Side-chain changes in an antibody Fv modelled against a DUF2789 protein

The target is a DUF2789 domain-containing protein from Oceanospirillales, with the sequence: MMITDLIDQDDFYEYLKAAGVPLEQGLSPEQCSQAALQWMSGQDELVRAQFAESVALLQLQIPVMLPEVQEALAVLAAGVRISR

The starting Fv, with its heavy chain (HC) and light chain (LC) each numbered sequentially, is: VH: QVQLVQSGAEVKKPGASVKVSCKASGYTSTRLKMHWVRQAPGQGLEWIGYINKKNDDTYYNQKFKNRVTMTRDTSTSTAYMELSRLRSEDTAVYYCARKDPLLLFAGFGTSIWGQGTTLTVSS VL: DIQMTQSPSSLSASVGDRVTITCKASQSISYNGKNFLNWYQQKPGKAPKLLIYAASRLASGVPSRFSGSGSGTDFTLTISPVQAEDFATYYCQQSVDFPLTFGAGTKLELK

The predicted pose of the binder on its target:
Amino acid sequence: MMITDLIDQDDFYEYLKAAGVPLEQGLSPEQCSQAALQWMSGQDELVRAQFAESVALLQLQIPVMLPEVQEALAVLAAGVRISR
Amino acid sequence: QVQLVQSGAEVKKPGASVKVSCKASGYTSTRLKMHWVRQAPGQGLEWIGYINKKNDDTYYNQKFKNRVTMTRDTSTSTAYMELSRLRSEDTAVYYCARKDPLLLFAGFGTSIWGQGTTLTVSS
Amino acid sequence: DIQMTQSPSSLSASVGDRVTITCKASQSISYNGKNFLNWYQQKPGKAPKLLIYAASRLASGVPSRFSGSGSGTDFTLTISPVQAEDFATYYCQQSVDFPLTFGAGTKLELK
């Protein structure tokens, strides 16, 4: 049995890009998280709050993420919490 | 926002092939995950297959075994579905569809659909 | 393959009614506490529109008069109260395993 829509690295990339993060093509999940944190640190409080909410919504899907994506999201979520 | 724009209607004879295109617009992405679904006149929805982004990972409904090929061109953000050895039963509207990147859940339904491409197969 | 049995094939209702459409999978479509069951609405000449995903979650912009429930193999879509724009055909779909499969559809008609 194969789950057809597990959250993979491409889904993670597209989510962050749609949430406003300027991402280069070909980034790993870890690189996406690092780029998002760097980008967020340069944004005003409204954008940072909106992004934190987007990250919180994504955390609800951890049980159906591939391990590589879970790791990257954990780094991202921790970084978002520290900067709040 | 993301839109899927499909190629125009096709009329074909039995035994021919058709290649339908589906161009993603709204933002540039080389990561095309695309489903193809068809609907014969007066009938329900039928899943044809799925193409994942890399390594041309494709999954086809066995009903179309050896008659369907799904490809993509990441440089143009376009997905393709080719159906060969056409029969009158292949007359249908063909849709491309994908999940909305902002509605990200495992098992997401396809919430972004192309407008459909009508294929008529007749002698 | 996972068969999706949808019932009824059609039903008539008036504006303001409560309607329930059922969908049964031939085997469980649950994984990690999620149900991989979607509901679509389709009007003539239009592409399907996603209403419900994960059995019970409303898609963006879908009014709360639509609700989904169920788990494992047995699922329902409820529309209450039915509005004029809700007369359409409804399909369930499992998205847990290939080939992805749809129910045969339920046509909701104005009585």

All structures and outcomes described here are computed predictions, and none rests on a measured affinity.

The first mutant changes LC alanine 59 to glutamine, at a CDR-L2 position with no lasting target contact. In silico it is level with the parent sequence, which is retained. Glutamine finds no steady partner either, and the loss of packing elsewhere, against target Ile3 and Ile7, has no evident cost.

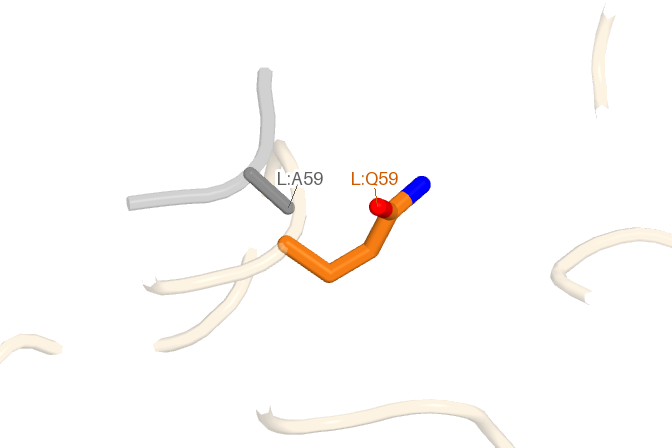
LC alanine 59 to glutamine, with the old side chain gray and the new one orange; target residues, otherwise blue, are too distant to appear. Each close-up shows one of several predicted models, with close polar atoms joined by dashes; the text follows the consensus of the predictions, so the two can differ.

In CDR-L3, changing LC phenylalanine 98 to asparagine replaces a ring that rests against target Thr4. This mutant outperforms the parent sequence and takes its place. Asparagine still packs against Thr4, while HC Arg31 and Leu32 gain contacts with target Glu14, and HC Pro101 with target Ala18. A small polar side chain may suit the threonine hydroxyl better than a ring does.

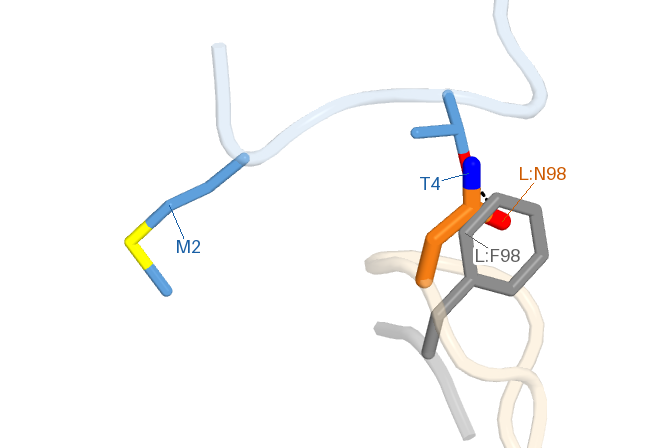
LC phenylalanine 98 to asparagine, beside target Met2 and Thr4.

The change of HC proline 101 to leucine falls where CDR-H3 lies against the target helix at Glu14 and Ala18. The mutant underperforms and is set aside. Leucine keeps the Glu14 contact, but both it and HC Leu102 lose their packing with Ala18. Proline's rigid ring probably holds the loop in a shape that fits this helix.

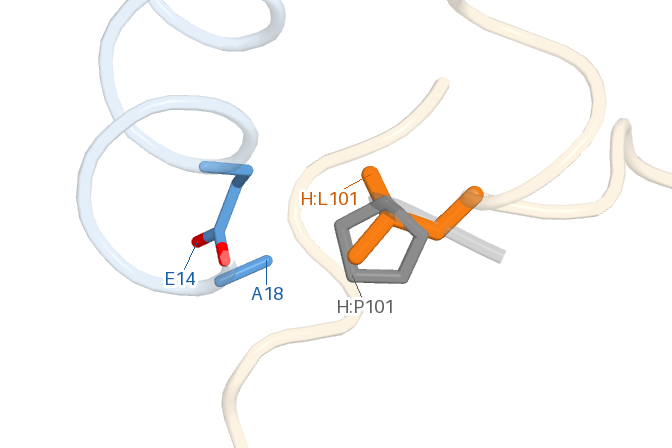
HC proline 101 to leucine, with target Glu14 and Ala18.

Another mutant combines HC proline 101 to asparagine, HC phenylalanine 108 to tryptophan and LC serine 95 to histidine. The proline meets target Glu14 and Ala18, while the phenylalanine grazes target Asp5 and the serine hydrogen-bonds to it. The combination underperforms severely and is dropped. No reliable binding arrangement emerges, so lost loop rigidity and crowding around Asp5 are only conjectures.

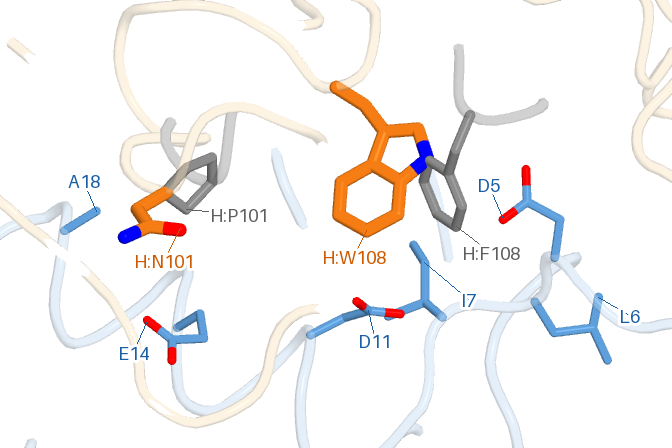
HC phenylalanine 108 to tryptophan and proline 101 to asparagine, overlaid on the parent's pose near target Asp5, Asp11, Glu14 and Ala18.

HC leucine 32 to glycine is paired with HC phenylalanine 108 to methionine. The leucine packs against target Glu14, and the phenylalanine only brushes Asp5. In silico the pair underperforms, leaving the parent sequence in place. HC Gly32 scarcely reaches target Asp10 and Glu14, and HC Met108 remains marginal. Lost leucine packing is a plausible cause, which new hydrogen bonds elsewhere apparently fail to offset.

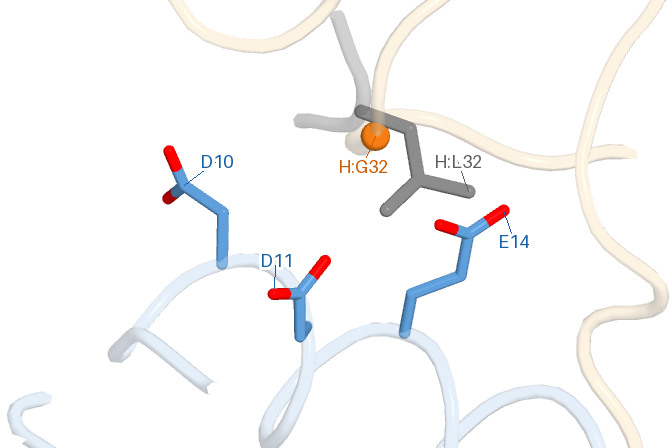
HC leucine 32 to glycine, near target Asp10, Asp11 and Glu14.

Next come HC lysine 54 to serine, at a position without a steady partner, and HC leucine 102 to arginine, at one that leans on target Ala18. Together they outperform the parent sequence, and both are carried forward. HC Ser54 and Asn52 now hydrogen-bond to target Asp10, which loses its salt bridge to HC Lys53, and HC Arg102 hardly touches Ala18. The gain may reflect the new hydrogen bonds or an arginine near an acidic surface.

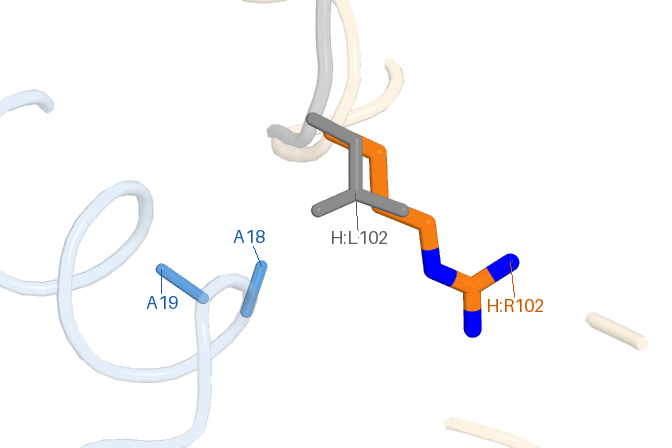
HC leucine 102 to arginine, beside target Ala18 and Ala19.

A broader mutant changes HC arginine 31 to alanine, HC phenylalanine 105 to isoleucine, LC serine 28 to tyrosine and LC phenylalanine 36 to glutamate. The arginine forms a salt bridge with target Asp10, lies along Tyr13 and hydrogen-bonds to Glu14 and the Leu27 backbone. HC Phe105 meets target Gln61, LC Phe36 meets target Asp5 and Val64, and LC Ser28 has no stable contact. The mutant underperforms by a wide margin and is discarded. The Fv shifts, HC Ala31 keeps only packing with Asp10, HC Ile105 skims Gln61, and neither new LC residue engages. Both losing the arginine and adding an acid near Asp5 could contribute.

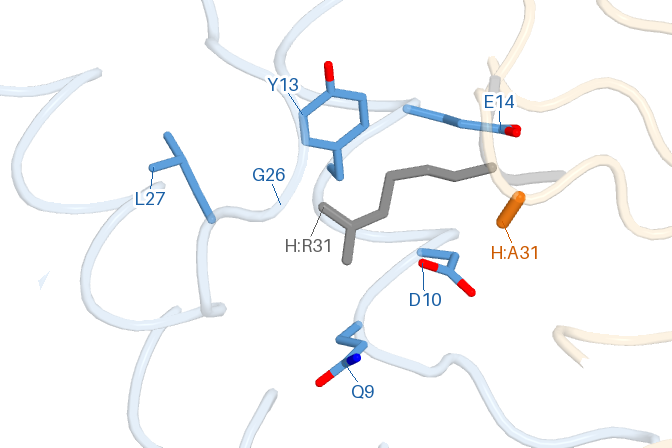
HC arginine 31 to alanine, with target Asp10, Tyr13, Glu14 and Leu27.

HC lysine 33 to serine and HC proline 101 to aspartate are tested with LC asparagine 32 to leucine and LC asparagine 98 to leucine. In the parent sequence, the lysine pairs with target Asp8, the proline meets Glu14 and Ala18, and the asparagines contact Pro63 and Thr4, respectively. This set greatly underperforms and is not kept. The complex cannot be modelled with confidence, although removing a positive charge and adding a negative one would be expected to weaken binding to so acidic a surface.

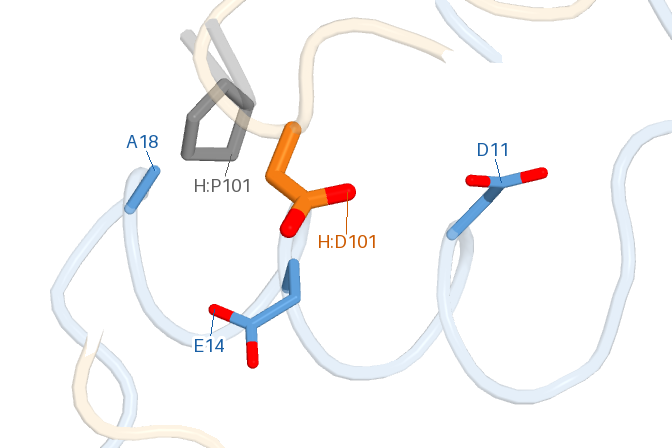
HC proline 101 to aspartate, near target Asp11, Glu14 and Ala18.

The next changes are HC threonine 30 to lysine and LC aspartate 97 to leucine. The threonine backbone hydrogen-bonds to target Glu14, while the aspartate lightly touches Met1, Met2 and Thr4. The mutant underperforms, so the parent sequence stands. HC Lys30 packs against target Gln25, and LC Leu97 against target Met2 and Ile3. That packing may be a poor exchange for the lost bond to Glu14.

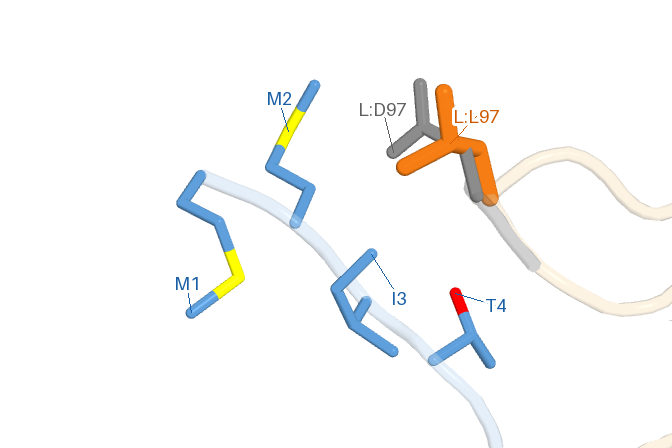
LC aspartate 97 to leucine, alongside target Met1 through Thr4.

HC tyrosine 27 to histidine, HC asparagine 52 to tyrosine and LC serine 28 to threonine arrive together. Beforehand, HC Tyr27 brushes target Glu14, Lys17 and Ala18, the asparagine hydrogen-bonds to Asp10, and the serine has no regular partner. The result underperforms in silico and is abandoned. HC His27 has no steady contact, LC Thr28 just reaches target Met1, and HC Tyr52 hydrogen-bonds to target Asp8, which loses its salt bridge with HC Lys33. These contacts do not single out a cause.

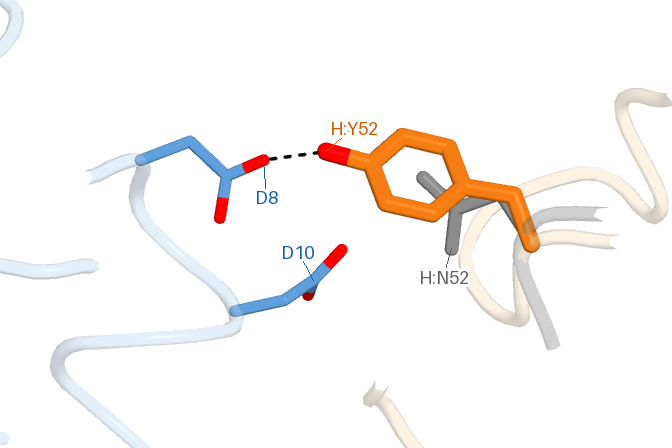
HC asparagine 52 to tyrosine, with target Asp8 and Asp10.

A single change, LC asparagine 32 to arginine, alters a residue that packs against target Pro63 and hydrogen-bonds to its backbone. The mutant roughly matches the parent sequence, which stays. Arginine reproduces both interactions, which probably explains the tie, and a new bond from HC Tyr27 to the target Glu14 backbone brings no clear benefit.

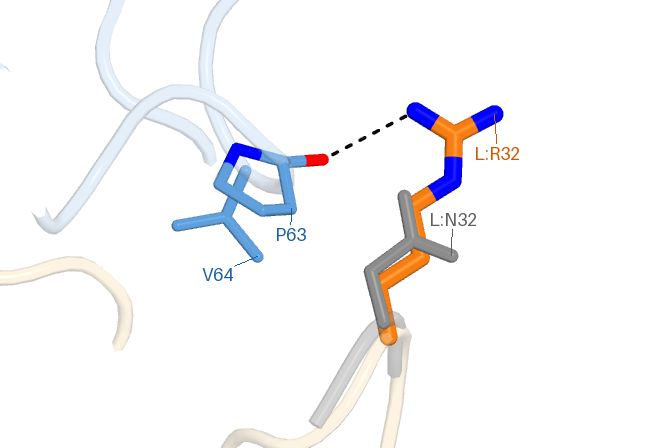
LC asparagine 32 to arginine, beside target Pro63 and Val64.

HC threonine 30 to arginine and HC phenylalanine 108 to arginine replace, respectively, a residue whose backbone bonds to target Glu14 and one that grazes Asp5. The mutant heavily underperforms and is rejected. HC Arg30 hydrogen-bonds to target Gln25, HC Arg108 skims target Gln61, and the Fv moves, costing HC Arg31 and Leu32 contacts with Glu14. As with lysine, a long basic side chain at HC position 30 may draw CDR-H1 toward Gln25 and out of register.

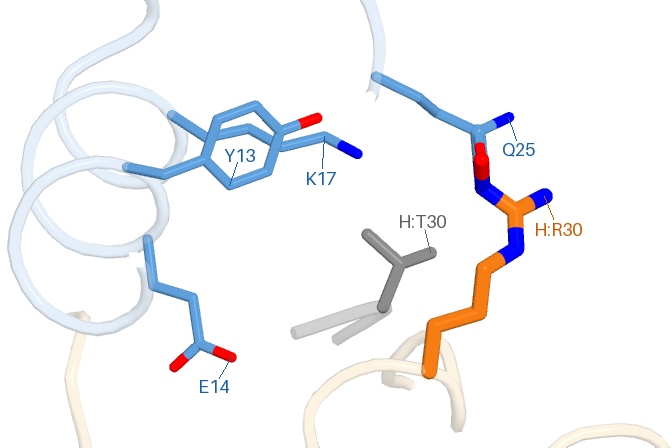
HC threonine 30 to arginine, among target Tyr13, Glu14, Lys17 and Gln25.

Both CDR3 loops change in a mutant carrying HC leucine 104 to isoleucine, HC phenylalanine 105 to glycine and LC valine 96 to tyrosine. The leucine rests on target Asp11 and the phenylalanine on Gln61, while the valine bonds backbone to backbone with Thr4. This mutant outperforms the parent sequence and succeeds it. HC Ile104 contacts target Ile7, Asp11 and Tyr15, and the HC Gly105 backbone hydrogen-bonds to Gln61. LC Tyr96 keeps the Thr4 bond and adds packing with target Met1 and Ile3. Broader hydrophobic contact probably helps, though the contributions cannot be separated.

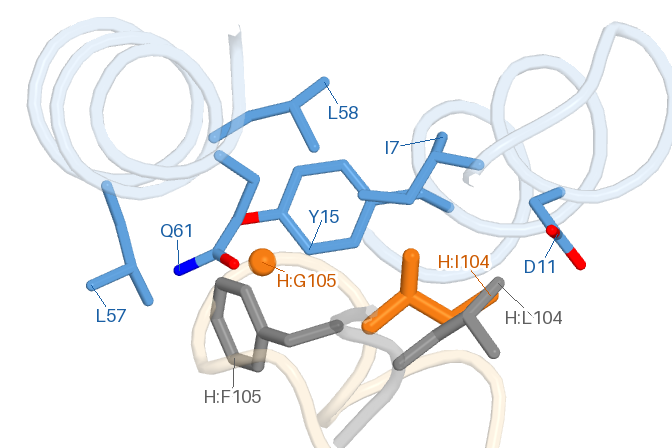
HC leucine 104 to isoleucine and phenylalanine 105 to glycine, with target Ile7, Asp11, Tyr15 and Gln61.

HC arginine 31 to serine and HC glycine 107 to aspartate are combined with LC tyrosine 96 to asparagine and LC leucine 100 to aspartate. On the target, the arginine engages Asp10, Tyr13, Glu14 and Leu27, the glycine brushes Gln61, the tyrosine contacts Met1, Ile3 and Thr4, and the leucine meets Thr4. The mutant underperforms drastically and is not adopted. In a displaced complex, neither new HC residue holds a contact and LC Asn96 is marginal, although LC Asp100 hydrogen-bonds to Thr4. The loss of large contacting side chains and the added negative charge are likely causes.

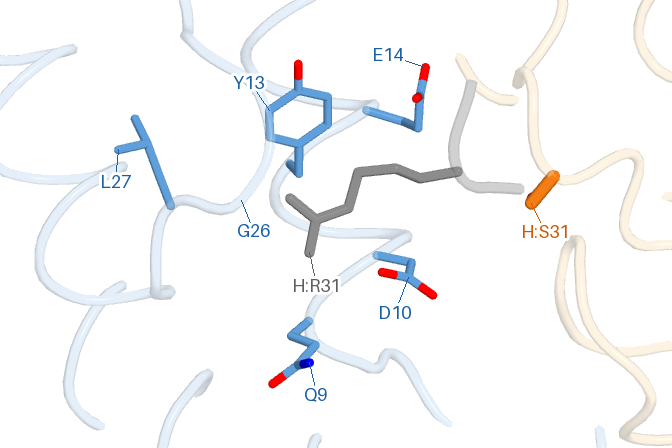
HC arginine 31 to serine, near target Asp10, Tyr13, Glu14 and Leu27.

HC leucine 32 to methionine accompanies a repeat of HC proline 101 to leucine. Both original residues pack against target Glu14, with the leucine also touching Asp11 and the proline Ala18. The parent sequence far outperforms this mutant and is retained. The Fv slips, HC Met32 disengages, HC Leu101 only grazes Asp11 and Glu14, and HC Arg31 loses Glu14. The original pair seems to seat the heavy chain on the helix.

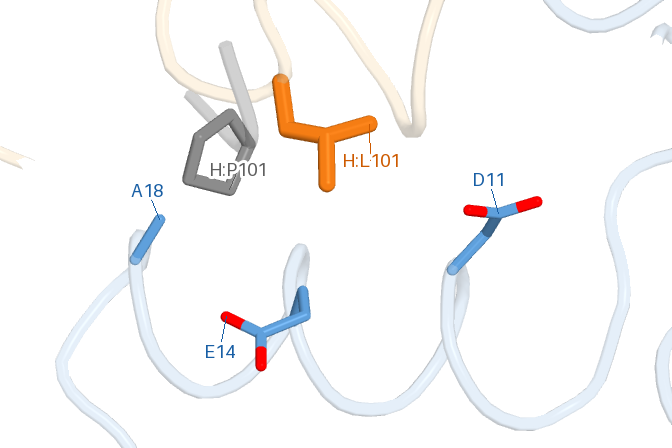
HC proline 101 to leucine, shown with target Asp11, Glu14 and Ala18.

A further mutant joins HC asparagine 52 to tyrosine, HC phenylalanine 108 to methionine, LC asparagine 32 to arginine and LC lysine 34 to arginine. By now HC Asn52 only brushes target Asp10 and HC Phe108 has no steady contact, while LC Asn32 and Lys34 meet target Pro63 and Val64, respectively. The combination outperforms the parent sequence and is kept. HC Tyr52 hydrogen-bonds to target Asp8 and Asp10, and HC Lys53 regains its Asp10 salt bridge, though HC Lys33 loses Asp8 and HC Ser54 loses Asp10. The LC arginines preserve their predecessors' packing, and HC Met108 stays unengaged. The tyrosine's reach across both acids may help, but it and the methionine also appear in underperforming mutants, so any benefit may depend on context.

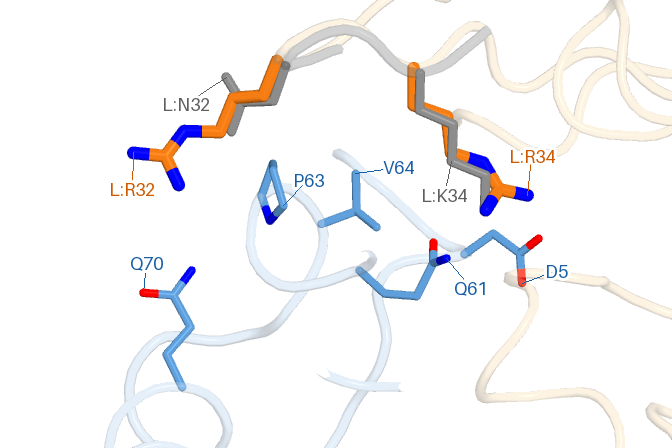
LC lysine 34 to arginine and asparagine 32 to arginine, near target Asp5, Pro63 and Val64.

This mutant is the best design overall, far outperforming the starting Fv in silico with a confidently predicted interface: VH: QVQLVQSGAEVKKPGASVKVSCKASGYTSTRLKMHWVRQAPGQGLEWIGYIYKSNDDTYYNQKFKNRVTMTRDTSTSTAYMELSRLRSEDTAVYYCARKDPRLIGAGMGTSIWGQGTTLTVSS VL: DIQMTQSPSSLSASVGDRVTITCKASQSISYRGRNFLNWYQQKPGKAPKLLIYAASRLASGVPSRFSGSGSGTDFTLTISPVQAEDFATYYCQQSYDNPLTFGAGTKLELK

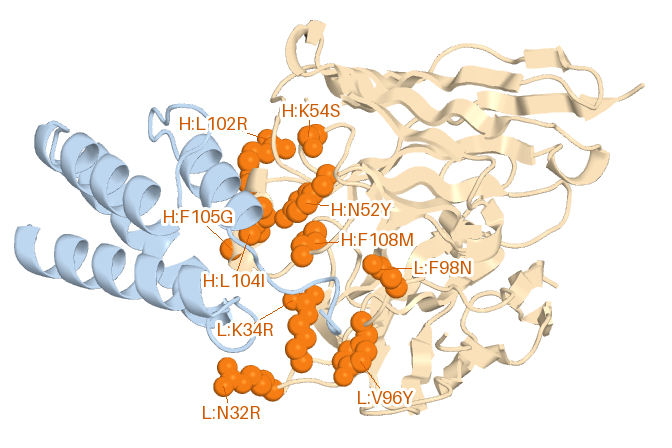
The whole final complex, with the target pale blue, the binder pale orange and side chains that differ from the start as orange spheres.

The predictions favor a binder that meets the target's acids with well-placed basic and hydrogen-bonding side chains. HC Arg31 and Lys53 pair with target Asp10, HC Lys99 with target Asp5 and Asp11, and HC Tyr52 spans target Asp8 and Asp10. Around target Glu14, they favor small polar residues at HC positions 29 and 30, leucine at 32 and proline at 101, of which only the proline is tested in isolation. A branched hydrophobic residue at HC position 104 covers target Tyr15, and glycine at 105 offers its backbone to target Gln61.

On the light chain, the models favor aromatic residues at positions 31, 36 and 96 around target Ile3, with small polar residues at LC positions 95 and 98 bonding to target Asp5 and Thr4. LC position 32 accepts asparagine or arginine. The predictions argue against replacing HC Pro101 and, on the weaker evidence of combined changes, against shortening HC Arg31, replacing HC Leu32, placing long basic residues at HC position 30 or adding acids to the contact loops.